# Mutating a nanobody against a TfoX C-terminal domain protein

The target is a bacterial TfoX C-terminal domain-containing protein.

Target sequence: MLRKGFQDRTVVSQSKGKLRNIGPVSLKWLVEIGVESVSDLEQIGSVEAFCKVRAMGHNPSLNFLYALEGALLDIDWRELSLEECASLRKSVAGIK

Starting nanobody (both chains are numbered sequentially): EVQLVESGGGLVQAGGSLRLSCAASGSTGITLIERWYRQAPGKQRELVASIYLDGVLSYVDSVKGRFTISRDNAENTLYLQMNSLKPEDTAVYYCWDLRVSPGLPNYWGQGTQVTVSS

Modelled complex:
Amino acid sequence: MLRKGFQDRTVVSQSKGKLRNIGPVSLKWLVEIGVESVSDLEQIGSVEAFCKVRAMGHNPSLNFLYALEGALLDIDWRELSLEECASLRKSVAGIK
Amino acid sequence: EVQLVESGGGLVQAGGSLRLSCAASGSTGITLIERWYRQAPGKQRELVASIYLDGVLSYVDSVKGRFTISRDNAENTLYLQMNSLKPEDTAVYYCWDLRVSPGLPNYWGQGTQVTVSS
Repeated sequence: MLRKGFQDRTVVSQSKGKLRNIGPVSLKWLVEIGVESVSDLEQIGSVEAFCKVRAMGHNPSLNFLYALEGALLDIDWRELSLEECASLRKSVAGIK
Repeated sequence: EVQLVESGGGLVQAGGSLRLSCAASGSTGITLIERWYRQAPGKQRELVASIYLDGVLSYVDSVKGRFTISRDNAENTLYLQMNSLKPEDTAVYYCWDLRVSPGLPNYWGQGTQVTVSS
């Protein structure tokens, strides 16, 4: 029987909600604040997501902030300009 | 509460131009980031352009050189000037903003339809 056909199905939520640039540890942090998909990240935004993870007592790096913005832009975060990265840093510095 | 209302969409031929507006009303804080998103039929919503708090502009590659995001502080209105429109720009366009006011949610508007015919 065709049990392999059922196993060939990919999890649709992973393909729709995949967060580019985000590794397993960072994904756990995002799940803790209710961010499980790109749509959830679009709602909250990169800056607020970073700040909420920090407020929970984690110590996210600035690379995490850039990774979130890259996910929204659908690019590798290393493609962000120096000006974009500097602006993101200023935004998180304005929120306690 | 803050409400965002997009307008300026419509039907336009390829090569044409449109200017979208996003008017913010209600109690507002200091704006940190403002963005335009779009969603084409059957596709995921995608970021188009952003203004960061210091005025730095960011665009996705598919619109660079054709679209311009801007803000009129006196009117509390965000704009997206769209030039050299292509059929692939057909989508519902949404604005989004982040403001520094503890407890205020980030908001979406209802969207405005842009249809570019070939």

All structures and binding effects here are computed rather than measured.

## Variant 1: Y52F, V100Y, N106S

The binder's Y52, in CDR2, hydrogen-bonds to target E69 and rests against E84, S87 and L88. In CDR3, V100 has no lasting contact, while N106 hydrogen-bonds to target Q43 and E48. The short version for these mutations: better binding is predicted.

F52 keeps only target S87 and L88, Y100 reaches I95, and S106 bonds to the Q43 backbone. The larger ring at 100 may add useful hydrophobic contact, though no mutation is tested alone. Binder D61 also ends up near the like-charged target E79. This variant becomes the running best.

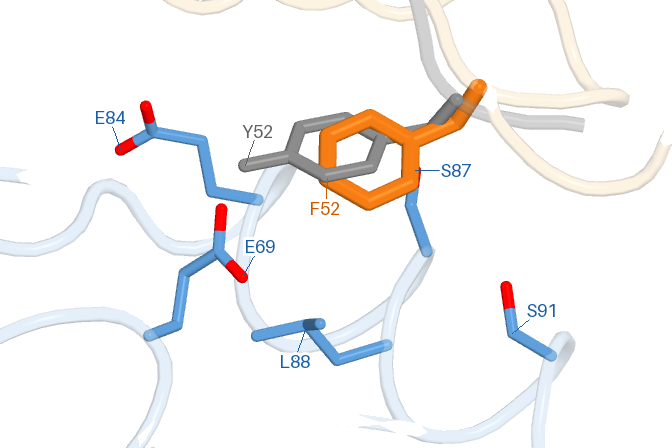
Y52F, with the old side chain gray, the new one orange, and target E69, E84, S87, L88 and S91 blue. These views use one predicted model apiece and draw its polar contacts as dashes; the text counts only contacts that most of the models share.

## Variant 2: L32N, F52Y, Y100V

L32, in CDR1, grazes target S91 and I95. The other mutations revert F52, which lies on target S87 and L88, and Y100, on I95. This variant's predicted affinity is roughly maintained.

N32 hydrogen-bonds to target S91 and Y52 regains E69, while V100 loses I95. Gains and losses may cancel, and the running best stays.

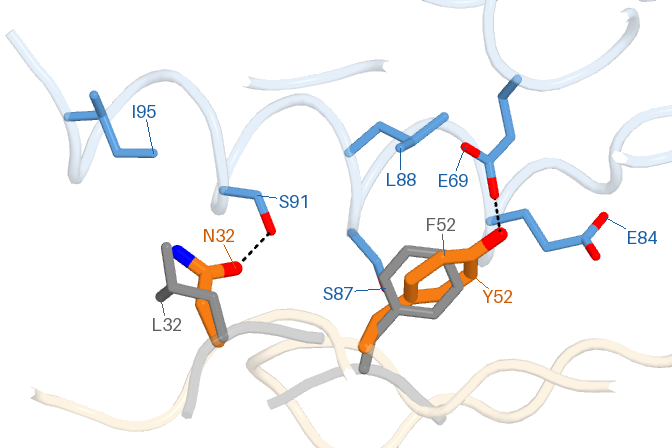
F52Y and L32N with target E69, S87, L88, S91 and I95.

## Variant 3: R35K, V56L, L98F

R35, in CDR1, forms a salt bridge with target E69 and a hydrogen bond with S46. V56, in CDR2, touches target E83 and E84, and L98, in CDR3, touches V47. These mutations are expected to weaken binding greatly.

The model cannot place the binder reliably, and the variant is dropped. Lysine may fail to reproduce arginine's bonding geometry, or the larger hydrophobic residues may crowd the interface.

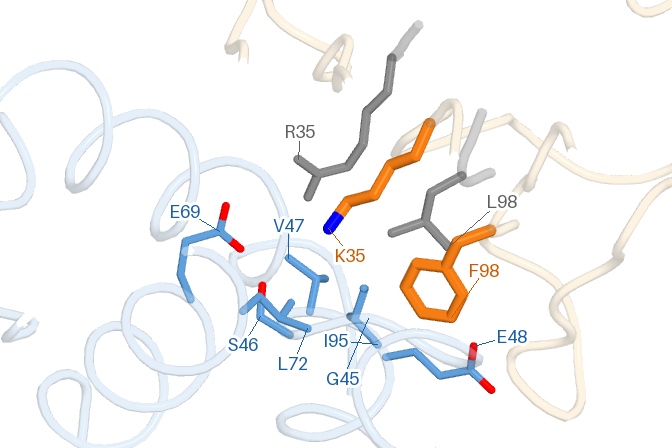
R35K and L98F with target S46, V47 and E69.

## Variant 4: S101G, G103N, S106H

In CDR3, S101 has no stable contact, G103 grazes target E48, and S106 bonds to the Q43 backbone. If these mutations are applied, binding is predicted to stay about flat.

H106 keeps the backbone bond, touches target I44 and hydrogen-bonds to E48, while the other two positions gain nothing. The extra contacts bring no evident net benefit, so the running best stands.

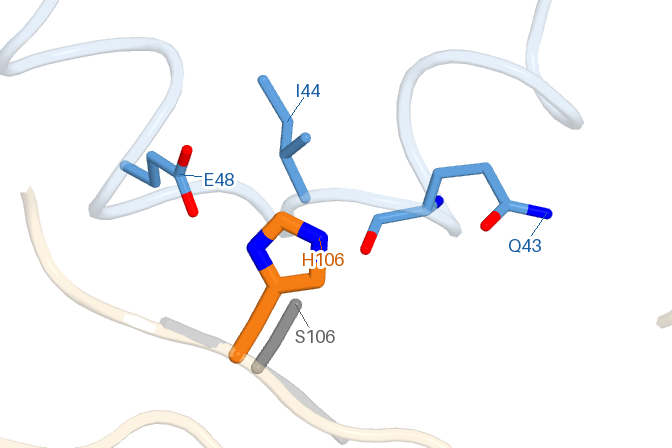
S106H with target Q43, I44 and E48.

## Variant 5: F52L, S58W, G103T

In CDR2, F52 covers target S87 and L88, and S58 hydrogen-bonds to E84. Binder G103 skims target E48. In short: much worse binding is expected.

No dependable complex emerges, and nothing is kept. Tryptophan may be too bulky for serine's place beside target E84, and leucine lacks phenylalanine's broad face.

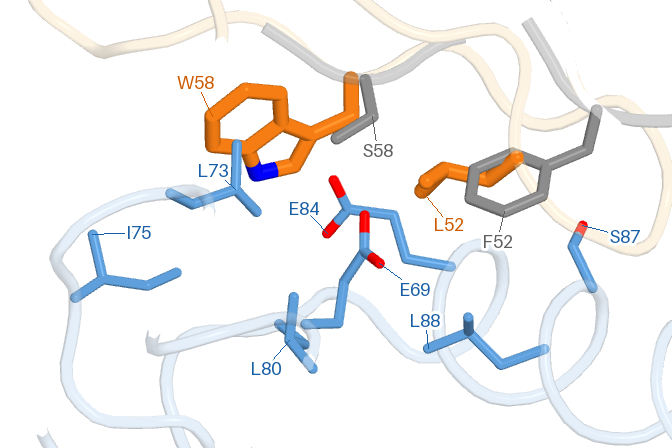
F52L and S58W, overlaid on the earlier pose, with target E84, S87 and L88.

## Variant 6: L98I, G103N, L104R

In CDR3, L98 touches target V47, G103 grazes E48, and L104 lies against E48, C51 and I95. The variant's computed affinity drops sharply.

Its placement is uncertain, and it is set aside. Since G103N was tolerated in variant 4, suspicion falls on the leucine replacements: arginine brings charge to a partly hydrophobic patch, and isoleucine branches closer to the backbone.

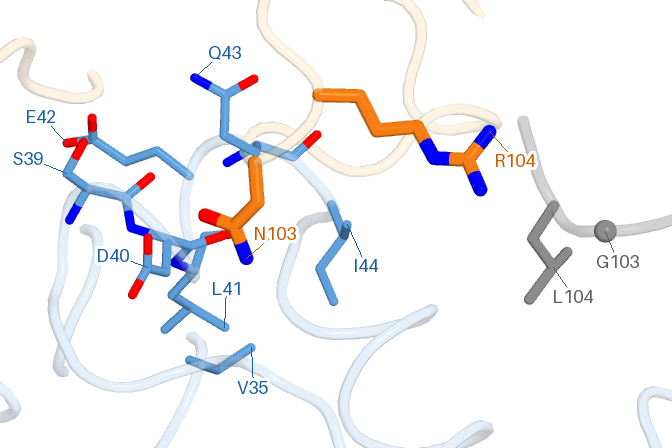
L104R and G103N, overlaid on the earlier pose, with target S39, E42, Q43 and I44.

## Variant 7: L57S, S58E, G103I

L57, in CDR2, brushes target E84, to which its neighbor S58 hydrogen-bonds. Binder G103 lightly touches target E48. These mutations are expected to weaken binding severely.

There is no trustworthy pose to inspect, but glutamate at 58 would plausibly repel target E84. The running best is unchanged.

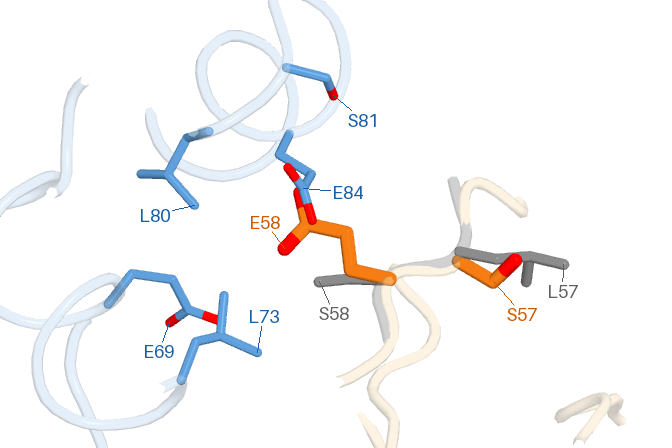
S58E and L57S, overlaid on the earlier pose, with target L80, S81 and E84.

## Variant 8: L98D, S101G, S106H

In CDR3, L98 rests on target V47, S101 has no regular partner, and S106 bonds to the target's Q43 backbone. With these mutations applied, modelled binding goes far down.

The binder shifts: D98 only grazes target I44, H106 bonds to Q43 through its own backbone, and binder I33, R45 and L104 lose contacts. The other two mutations were tolerated in variant 4, so the charge from L98D is the leading suspect in this combination. The variant is discarded.

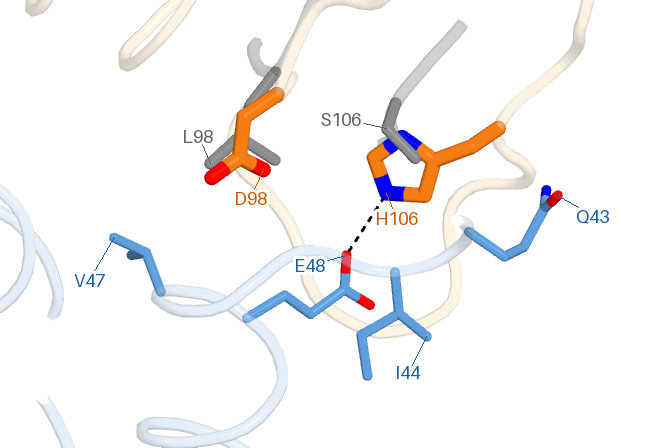
L98D and S106H with target Q43, I44, V47 and E48.

## Variant 9: R35N, W96H, L98I

Binder R35 engages target S46 and E69. In CDR3, W96 bonds to the target's Q43 backbone and covers G45, while L98 touches V47. The short version: predicted binding is far weaker.

The complex is too uncertain to read, and nothing carries forward. Asparagine cannot form the salt bridge and histidine offers less surface than tryptophan, so either could contribute, as could L98I.

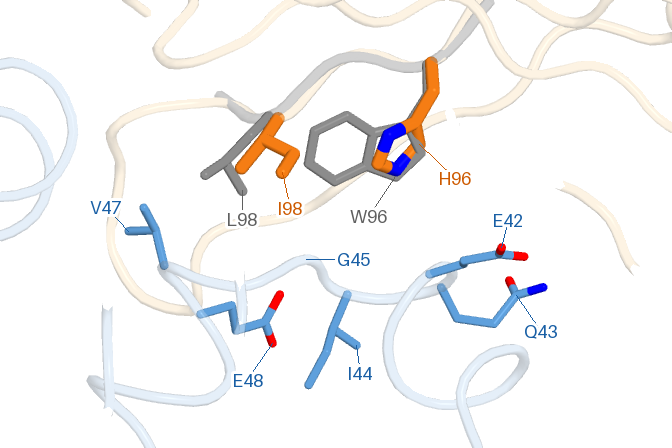
W96H and L98I, overlaid on the earlier pose, with target Q43, G45 and V47.

## Variant 10: T31I, E34R, L57T

T31 and E34, in CDR1, make no lasting target contact, and binder L57 only brushes target E84. This variant's predicted affinity holds about level.

The replacements engage the target just as little, which probably explains the tolerance. Framework R45 loses its contact with target E42. The running best stays.

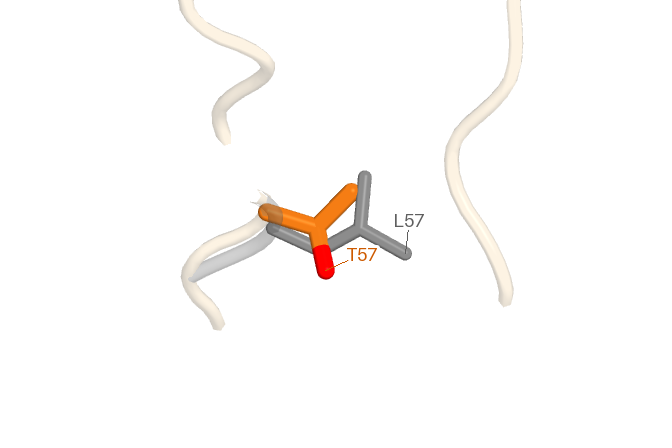
L57T, with no target residue close enough to draw.

## Variant 11: D54H, S58Q, G103S

D54, in CDR2, hydrogen-bonds to target S87 and forms a salt bridge with K90. Binder S58 bonds to target E84, and binder G103 skims E48. These mutations are expected to weaken binding substantially.

The model finds no convincing arrangement, and the variant is dropped. Histidine removes the negative charge facing target K90, and glutamine may be too long at 58.

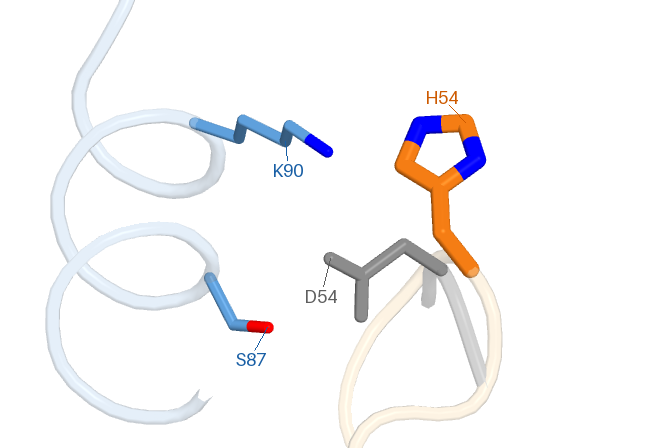
D54H, overlaid on the earlier pose, with target S87 and K90.

## Variant 12: R35S, V56L, L104I

Binder R35 pairs with target S46 and E69; V56 touches target E83 and E84; and L104 meets target E48, C51 and I95. If all three are mutated, binding is predicted to fall steeply.

New contacts cannot be assigned, and the running best stands. Every variant replacing R35 has fared badly, suggesting that its salt bridge matters, although each carries other mutations.

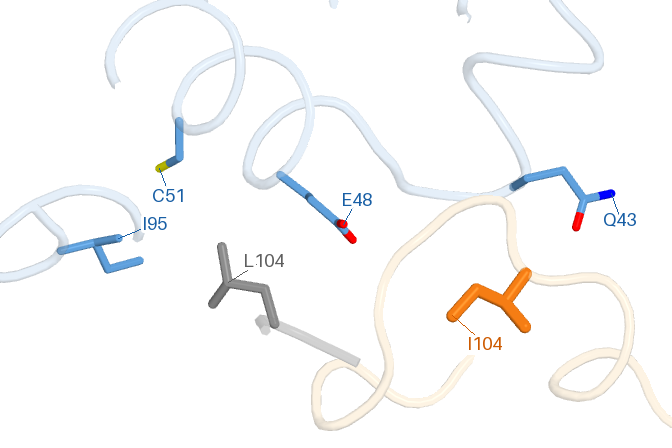
L104I, overlaid on the earlier pose, with target E48, C51 and I95.

## Variant 13: T28S, F52Y, G103D

T28, in CDR1, has no stable contact. Binder F52 lies on target S87 and L88, and binder G103 grazes E48. In brief: much poorer binding is predicted.

Y52 regains target E69 and E84, D103 still grazes E48, and binder R45 loses E42. These contacts hardly explain so large a drop. F52Y was tolerated in variant 2, so repulsion between D103 and target E48, or lost glycine flexibility, is a reasonable guess. Nothing is kept.

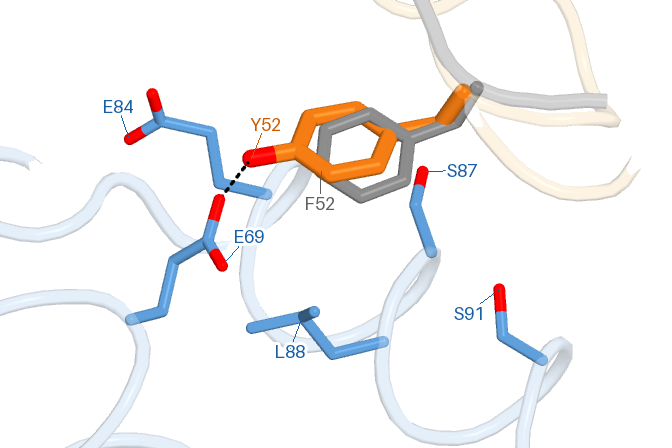
F52Y with target E69, E84, S87 and L88.

## Variant 14: E34R, L98D, P105S

Binder E34 and P105, the latter in CDR3, lack steady contacts, while L98 rests on target V47. The variant's modelled affinity is essentially maintained.

D98 only brushes target V47, and S105 brushes E48. Binder I33 loses target V47, while D54 gains packing against K90. The contacts do not explain why L98D is tolerated here when variant 8 fared so badly, but the accompanying mutations apparently matter. The running best stays.

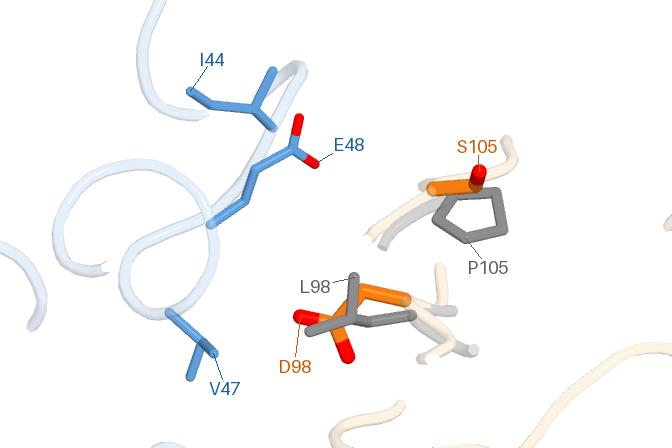
L98D and P105S with target I44, V47 and E48.

## Variant 15: E34R, P105S, S106H

Binder E34 and P105 have no regular partners, and S106 bonds to the target's Q43 backbone. These mutations are expected to improve binding.

H106 keeps that bond, lies against target Q43 and I44, and hydrogen-bonds to E48. S105 grazes E48, and R34 makes no lasting contact. Each mutation has appeared in a neutral variant, so the combination may be what helps. Perhaps removing proline lets the histidine settle, while arginine suits the acidic target surface from a distance. This becomes the running best.

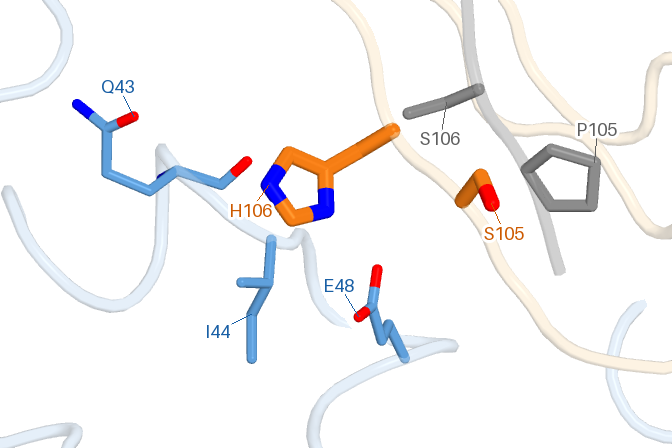
S106H and P105S with target Q43, I44 and E48.

## Variant 16: F52Y, Y59M, Y100L

In CDR2, F52 covers target S87 and L88, and Y59 brushes L73. Binder Y100 rests on target I95. With these mutations applied, predicted binding stays about flat.

Y52 again bonds to target E69, M59 loses its light contact, and L100 still reaches I95, suggesting that position 100 need not be aromatic. The variant is not adopted.

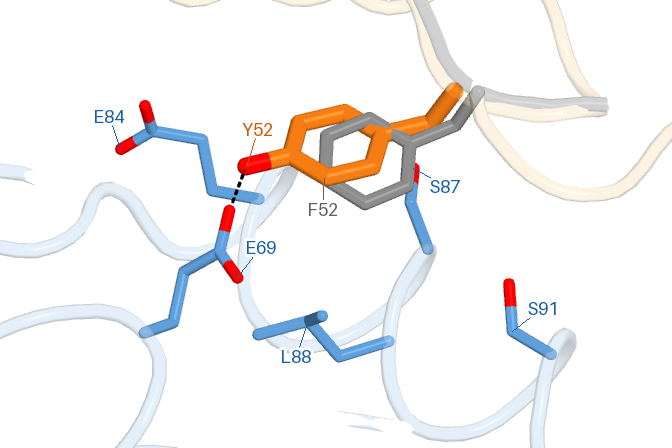
F52Y with target E69, E84, S87, L88 and S91.

## The final design and what the target wants

The overall best is variant 15, which carries E34R, Y52F, V100Y, P105S and N106H relative to the start. It is predicted to bind far better than the starting nanobody, with a confidently modelled interface.

Final sequence: EVQLVESGGGLVQAGGSLRLSCAASGSTGITLIRRWYRQAPGKQRELVASIFLDGVLSYVDSVKGRFTISRDNAENTLYLQMNSLKPEDTAVYYCWDLRYSPGLSHYWGQGTQVTVSS

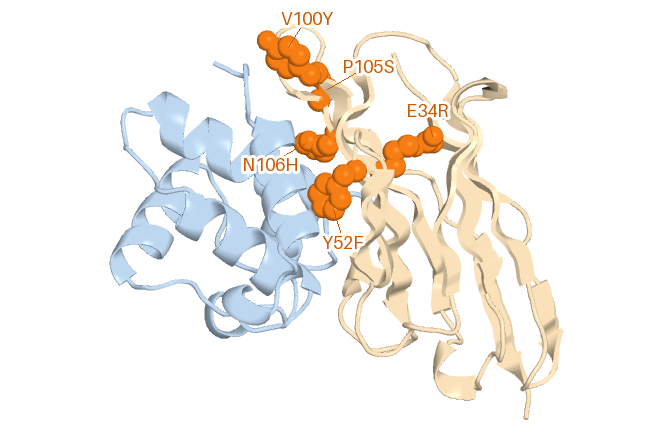
The final complex, with the target pale blue, the binder pale orange, and side chains that differ from the start as orange spheres.

The predictions favor keeping three polar anchors on the binder: arginine at 35 for target E69 and S46, aspartate at 54 for target S87 and K90, and a small hydrogen-bonding serine at 58 for target E84. Position 52 suits an aromatic ring against target S87 and L88.

In CDR3, they favor W96 over target Q43 to G45, leucine at 98 on V47, a sizeable hydrophobic side chain at 100 on I95, and leucine at 104 against E48, C51 and I95. Histidine at 106 engages target Q43, I44 and E48, and does best alongside binder R34 and S105.

The predictions argue against replacing R35, enlarging S58, or introducing aspartate at 103 or arginine at 104, and aspartate at 98 is risky. Because the mutations always come in groups, each of these preferences remains an inference.